The surface covered by this nanobody lay mainly on the β-strands of an alphaproteobacterial RNA-binding S4 domain-containing protein, where small hydrophobic side chains sat among charged residues and loops. All structures and changes in binding described here were computed, and none was measured.

Target sequence: MSEEADRARLDVWLWRARFFKTRSLATEFVSRKGVRLARGGLAVRKIDKPGYTIAPGDVLAFAIAGHPFHVEILALGVRRGPASEAVLLYNTAISRDEVDLSGQRGHIGAEKLLRSHR

Starting nanobody sequence: EVQLVESGGGVVQPGGSLRLSCAASGFTFSSYLMYWYRQAAGIERELIASITLSGRTDYVDSVKGRFTISRDNSENTMYLQMNSLRAEDTGLYYCAALDLRALLLPGGGYLYWGQGTLVTVSS

Predicted starting complex, target first:
């Protein structure tokens, strides 16, 4: 019972965190677009199962209408509260304005963001 | 350019301690997930410890209670405190960093690697 409070469905969490106005929108987004997950140094995975269990410490990456989000889950929440409560559920690592921070060597994965040809 | 440089490796007796450092340059340290890996001869490189942006840590079972990962964002440095060292801890220790911005790209996240620092546990 108490262990379930430390775990939640991916779609429910996205809804609690106010990335989606309704739970159905979050469910459909995960199913159709997927969410990238980084957990404990394991290989990055694309999750398309809305009920996938997430936990604090997980890092999620996804784009909504072309706007990228990179968030670390800090808490699972217990409800979809106001925005002031929702922002406490996650930490964002990257400012939207810092897209051009690049290490050129070995940085192949980031070339698709805004990098010009070398 | 992103650079990671490990230091602090050496030869130590079983039961001893070492503190590894990973100095980072060329990026905003606080926006990267940081990891320690190790590689023993003839074995694939294995993850042993991780630290998130918020400071949450995780360890493989074989090092829990003996190793402590930490980071100092003001110094752009990550550490691995290794206590109660055993012969099986011998290996090349690497720090690694994951650029979160790369997670959305088709190739997934890309790890930056240091060159490694050698830890030898022997009498």
């Amino acid at each position: 019972m108490s262990e379930e409070a430390d775990r939640a469905r991916l779609d429910v969490w996205l809804w609690r965190a106010r990335f989606f106005k309704t739970r159905s929108l979050a469910t459909e987004f995960v199913s159709r677009k997927g969410v990238r997950l980084a957990r404990g140094g394991l290989a990055v995975r694309k999750i398309d199962k809305p009920g996938y269990t997430i936990a604090p410490g997980d890092v999620l990456a996804f784009a909504i209408a072309g706007h990228p989000f990179h968030v670390e889950i800090l808490a699972l929440g217990v409800r979809r509260g106001p925005a002031s409560e929702a922002v406490l559920l996650y930490n964002t690592a990257i400012s939207r304005d810092e897209v051009d921070l690049s290490g050129q060597r070995g940085h192949i994965g980031a070339e698709k963001l805004l990098r010009s040809h070398r | 350019e992103v650079q990671l440089v490990e230091s602090g490796g050496g030869v130590v007796q079983p039961g001893g301690s070492l503190r590894l450092s990973c100095a980072a340059s060329g990026f905003t340290f606080s926006s990267y997930l940081m990891y320690w890996y190790r590689q023993a001869a003839g074995i694939e490189r294995e993850l042993i410890a991780s630290i998130t942006l918020s400071g949450r840590t995780d360890y493989v079972d074989s090092v829990k209670g003996r190793f402590t990962i930490s980071r100092d964002n003001s110094e752009n440095t990550m550490y691995l405190q290794m206590n109660s060292l055993r012969a099986e801890d011998t290996g090349l220790y690497y720090c690694a960093a994951l650029d979160l911005r790369a997670l959305l790209l088709p190739g997934g996240g890309y790890l930056y690697w240091g060159q490694g620092t050698l830890v030898t546990v022997s009498s």

Numbering is sequential along each chain and follows no antibody scheme. Initially, binder CDR2 gathered around target E72, while CDR3 leucines covered a patch including target A38, V59 and A61. Each mutant was compared with the parent sequence, the best design up to that point.

## Mutant 1

Under Y35L/D99W, predicted affinity fell sharply. Binder Y35 in CDR1 had rested against target G41, whereas D99 in CDR3 had no stable contact. The mutant could not be placed reliably, so losing a flat ring against glycine and adding a bulky indole both remained possible causes.

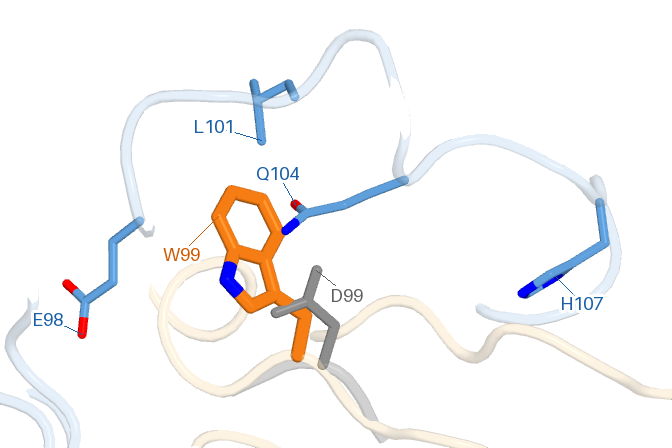
D99W near target E98, L101, Q104 and H107, with the old side chain gray, the new one orange and target residues blue. These views use one predicted model apiece and draw its polar contacts as dashes; the text goes by what most predictions agree on, which may be fewer bonds.

## Mutant 2

For T28I/S31N, the computed binding outlook was neutral. In CDR1, N31 replaced serine's glancing contact with packing against target A93 and I94 and a hydrogen bond to the I94 backbone. Binder I28 only grazed I94. The pose shifted, and the added contacts brought no evident gain, so the parent sequence was kept.

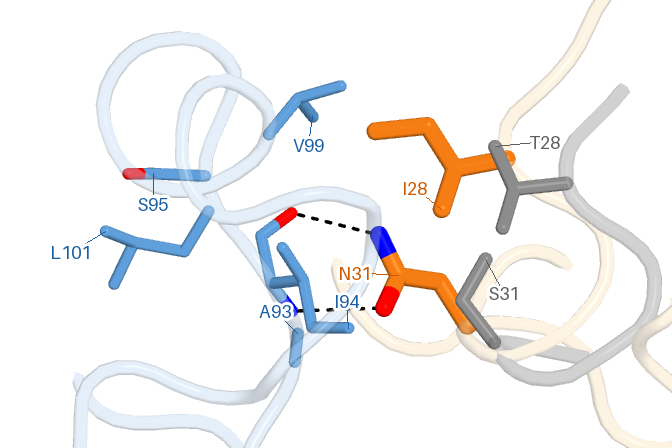
S31N and T28I beside target A93, I94 and V99.

## Mutant 3

Once R101L/L105S/L111D was in CDR3, modelled affinity was far lower. Binder R101 had lain against target I94, and L105 had touched target L113 and formed a backbone hydrogen bond with R36. Binder L111 had no steady partner. No dependable pose emerged, and the loss could not be assigned to one edit.

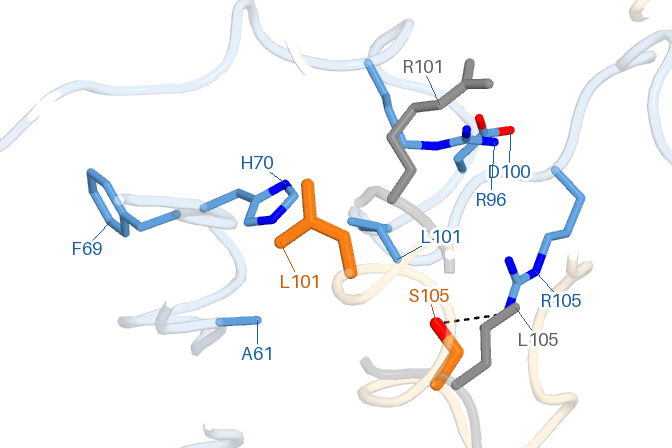
R101L and L105S with target A61, H70 and R96.

## Mutant 4

The binder bearing G109F/Y110T/Y112T was predicted to bind less well than the parent sequence. None of these CDR3 positions had held a stable contact. F109 reached target A43 and V44, but the pose moved and binder L105 lost its backbone bond to target R36. Replacing a flexible glycine and both tyrosines may have reshaped the loop.

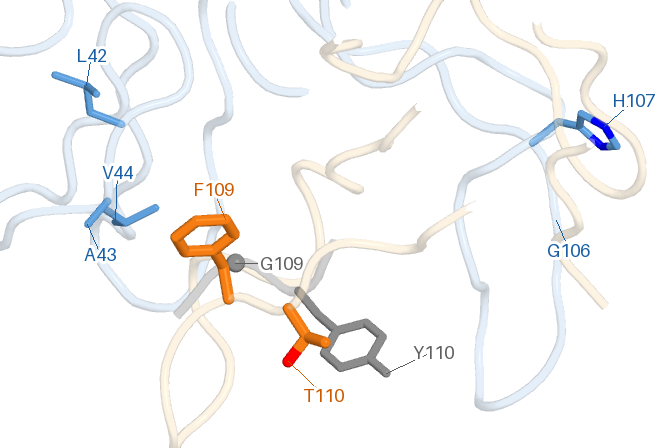
G109F and Y110T near target L42, A43 and V44.

## Mutant 5

The G26F/S54H/L105W mutant looked like a large step backward in predicted binding. Binder S54 had hydrogen-bonded to target E72 through both backbone and side chain, L105 had engaged target R36 and L113, and G26 in CDR1 had no steady partner. Histidine may have been too large to replace the serine, but no reliable pose was available to check this.

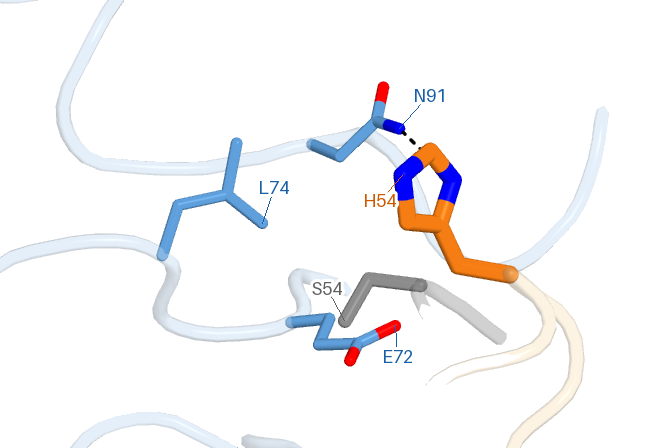
S54H beside target E72, L74 and N91.

## Mutant 6

Under Y35H/T52N/R56H, computed affinity dropped steeply. Binder Y35 had contacted target G41, while in CDR2, T52 had hydrogen-bonded to target E72 and R56 had lain against target P56. The mutant's placement was uncertain. Its side chains could still form hydrogen bonds, so altered shape and reach were plausible causes.

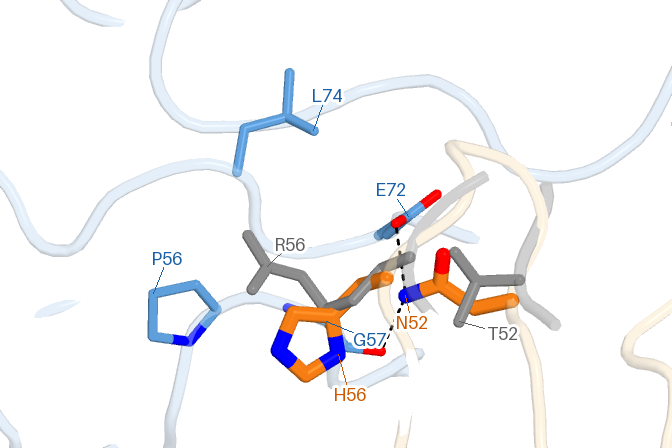
T52N and R56H near target P56, G57 and E72.

## Mutant 7

For S54D/R56N, the predicted outlook was strongly negative. The edits replaced the hydroxyl bonded to target E72 with a carboxylate and removed the arginine beside target P56. Repulsion from E72 was a reasonable inference, although the complex could not be modelled with confidence.

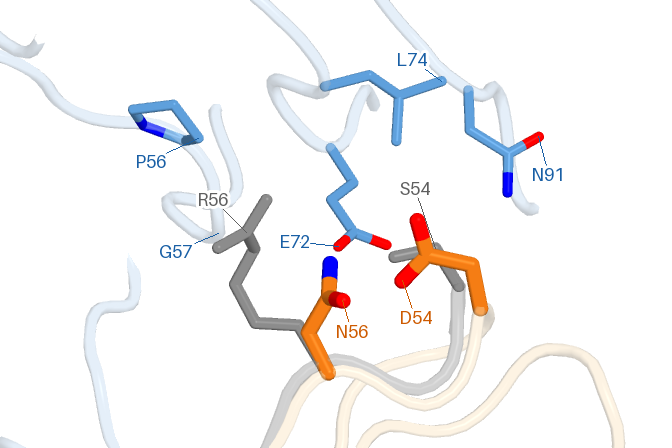
R56N and S54D, laid onto the earlier design's pose, near target P56 and E72.

## Mutant 8

Once S31N/L100V was introduced, predicted affinity was higher. Binder N31 again hydrogen-bonded to the backbone of target I94. In CDR3, the shorter V100 kept target V59 but gave up leucine's contacts with H70 and A93. As the pose shifted, binder Y35 gained a hydrogen bond to the target G40 backbone, and L105 lost its bond to target R36. The neutral result of mutant 2 suggested that valine contributed, although neither edit was tested alone. Both entered the parent sequence.

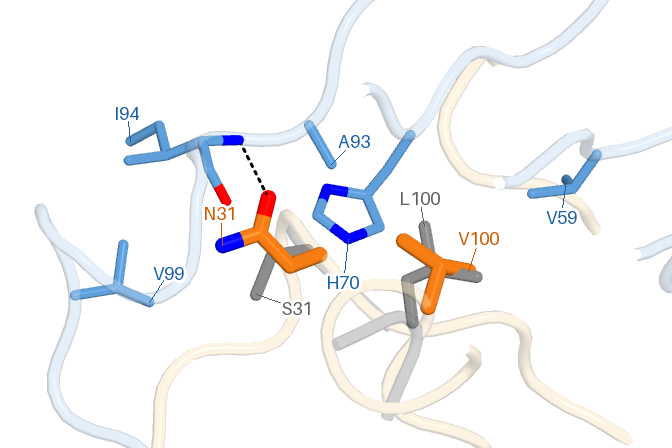
L100V and S31N with target V59, H70, A93 and I94.

## Mutant 9

The binder bearing G108L/G109A was expected to hold the target more weakly than the new parent sequence. These CDR3 positions only brushed the target's C-terminal region, before and after. Binder Y110 gained contact with target K112, but L103 lost its backbone bond to target R36, perhaps because the loop needed glycine's flexibility.

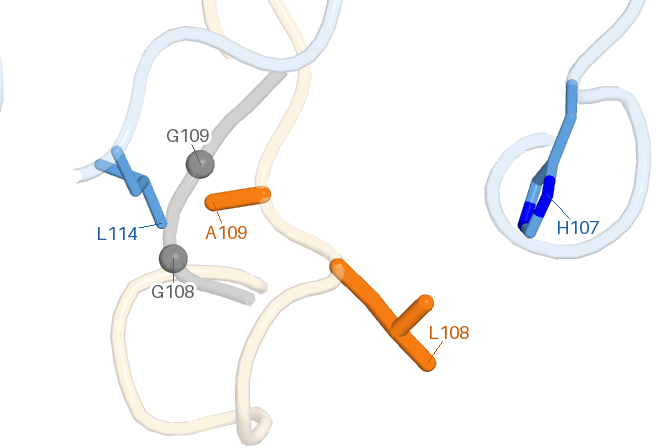
G108L and G109A near target H107 and L114, with the old binder laid onto the new pose.

## Mutant 10

The D99T/L111E mutant appeared to be a major setback for modelled binding. Binder D99 had grazed target L101 and Q104, and L111 had packed against target L114. No trustworthy pose resulted. Placing a charge in that leucine pairing may have been costly, though the threonine could also have contributed.

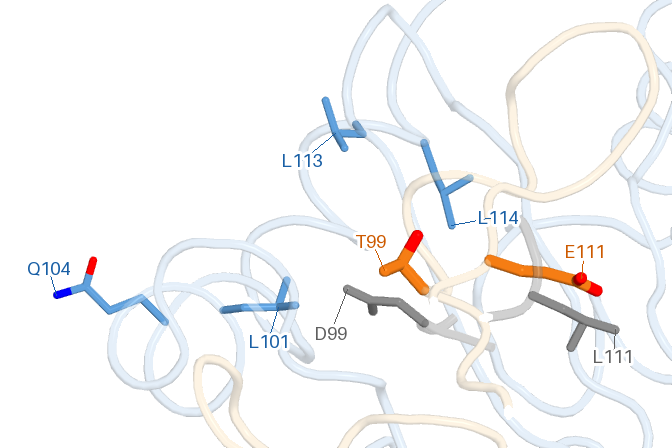
L111E and D99T near target L101, Q104 and L114.

## Mutant 11

Under L104F/G107Y, predicted affinity went down markedly. Binder L104 had fitted against target A61, F62 and P68, whereas the larger F104 met F62 and A63. Y107 lost glycine's faint contact with target R118. In the shifted pose, binder L105 regained its bond to target R36 and Y35 lost its bond to target G40. The ring may have fitted poorly where leucine had sat.

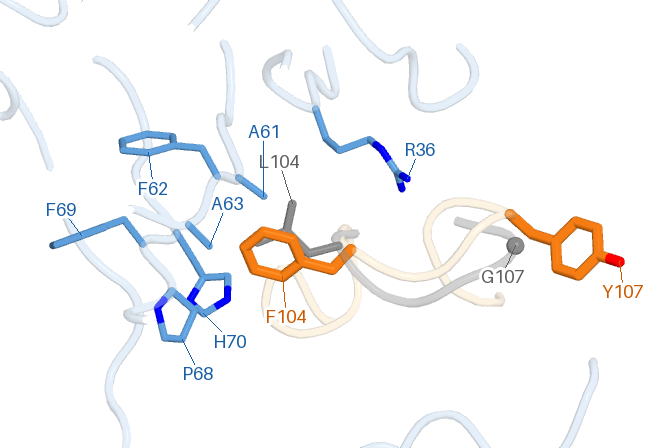
L104F and G107Y with target A61, F62, A63 and P68.

## Mutant 12

For R101L/L105E, the computed binding outlook was strongly positive. Binder R101 had contacted target V99 and L101 and made a backbone bond to H70. In a shifted pose, the new leucine lay against target H70 and the stretch from A93 to R96. E105 had no stable contact, where leucine had grazed target R36. Binder framework Y37 also bonded to the target G41 backbone, and V100 reached target H70.

Better nonpolar packing and less positive charge near target R96 could explain the gain. R101L had also been in the unfavorable mutant 3, so its value probably depended on the surrounding sequence. Both edits were carried forward.

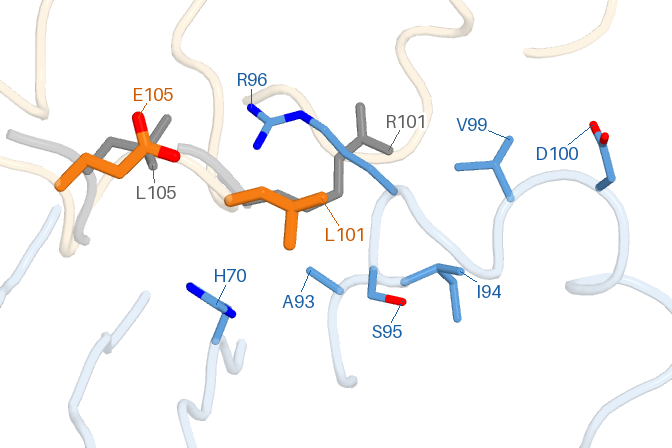
R101L and L105E near target H70, A93, I94 and R96.

## Mutant 13

Once T28I/Y32L/A102S was added, modelled affinity rose. Binder I28 packed against target R96 and V99, where threonine had made no steady contact. Positions 32 and 102 had no stable partners before or after. Binder L103 gained target A38 and L104 gained target H70, while V100 lost H70 and binder L101 lost target I94. Isoleucine plausibly suited this helical surface, which it had not reached in mutant 2, but its effect was not isolated. All three edits joined the parent sequence.

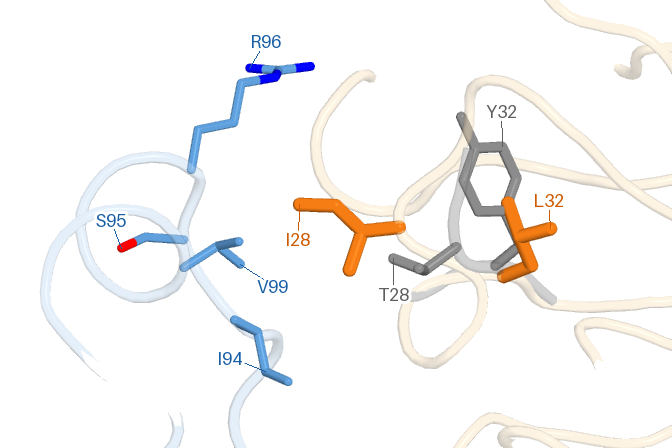
T28I and Y32L near target I94, R96 and V99.

## Mutant 14

The binder bearing N31D/T52P/E105A was predicted to bind far more weakly than the parent sequence. D31 lost the hydrogen bond to target I94, P52 lost that to target E72, and A105 lost a salt bridge that E105 had by then formed with target R96. Binder I28 and L101 also left R96. Neither aspartate nor proline can normally donate the missing hydrogen bonds, and new CDR3 contacts apparently did not compensate.

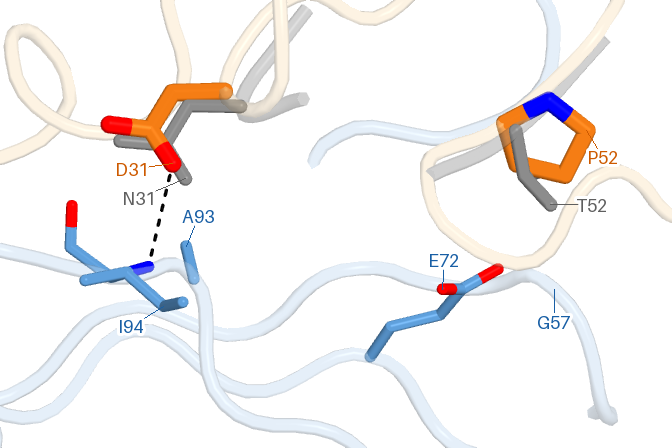
N31D and T52P with target G57, E72, A93 and I94.

## Mutant 15

The L33Y/V100Y mutant looked like a substantial loss in computed affinity. Both binder positions still touched target V59, and Y33 added a hydrogen bond to the target G40 backbone. However, binder T52, L101 and L103 lost contact with target G57, R96 and A38, respectively, suggesting that the rings crowded the interface.

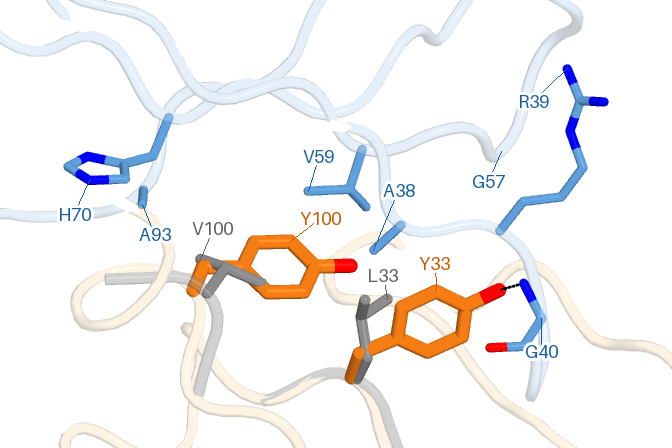
L33Y and V100Y around target G40, V59 and H70.

## Mutant 16

Under I28M/L101V/L103F, predicted affinity declined. Binder M28 exchanged target R96 and V99 for I94, and V101 kept target H70 but lost R96. F103 added target V59 to leucine's contacts. Elsewhere, binder G109 gained a backbone bond with target V44, while Y35, T52 and L104 each lost some packing. Withdrawal from the target helix may have outweighed the gains.

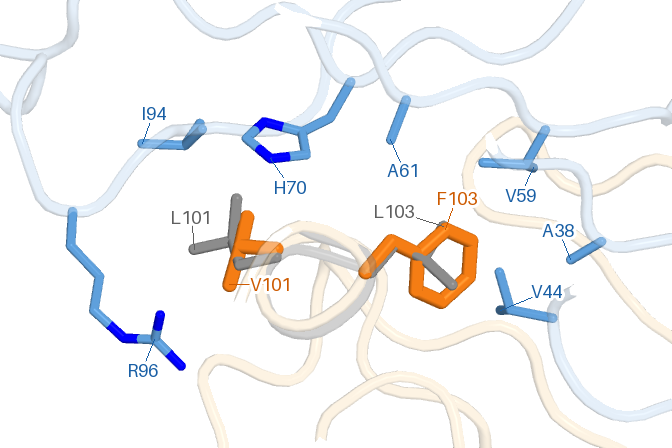
L103F and L101V with target A38, V59, H70 and R96.

## Interface preferences

Mutant 13 was the best design overall, carrying T28I/S31N/Y32L/L100V/R101L/A102S/L105E. Its interface was modelled confidently, and its predicted binding was far better than that of the start.

Final sequence: EVQLVESGGGVVQPGGSLRLSCAASGFIFSNLLMYWYRQAAGIERELIASITLSGRTDYVDSVKGRFTISRDNSENTMYLQMNSLRAEDTGLYYCAALDVLSLLEPGGGYLYWGQGTLVTVSS

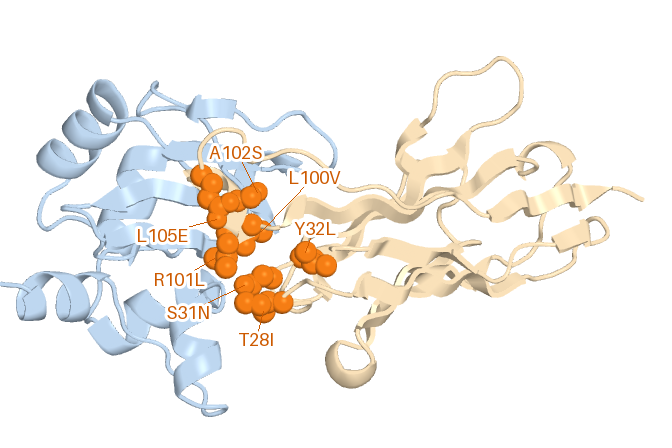
The final complex, with the target pale blue, the binder pale orange and side chains that differ from the start as orange spheres.

The predictions favored aliphatic binder side chains over the target's strands: L33 and V100 on V59, L103 on A38, V44 and A61, and L104 on A61, F62, P68 and H70. Binder L101 spanned target H70 and R96, I28 covered target R96 and V99, and Y35 lay against target G40 and G41. The favored polar contacts were the small hydroxyls of binder T52 and S54 at target E72, the N31 amide and R56 at the backbones of target I94 and P56, respectively, and an acidic E105 near target R96.

The predictions disfavored mutants with aromatic rings at binder positions 33, 100 or 104, acids at 31, 54 or 111, or replacements of T52 or the CDR3 glycines. Because every mutant combined edits, these preferences for individual positions remained inferences.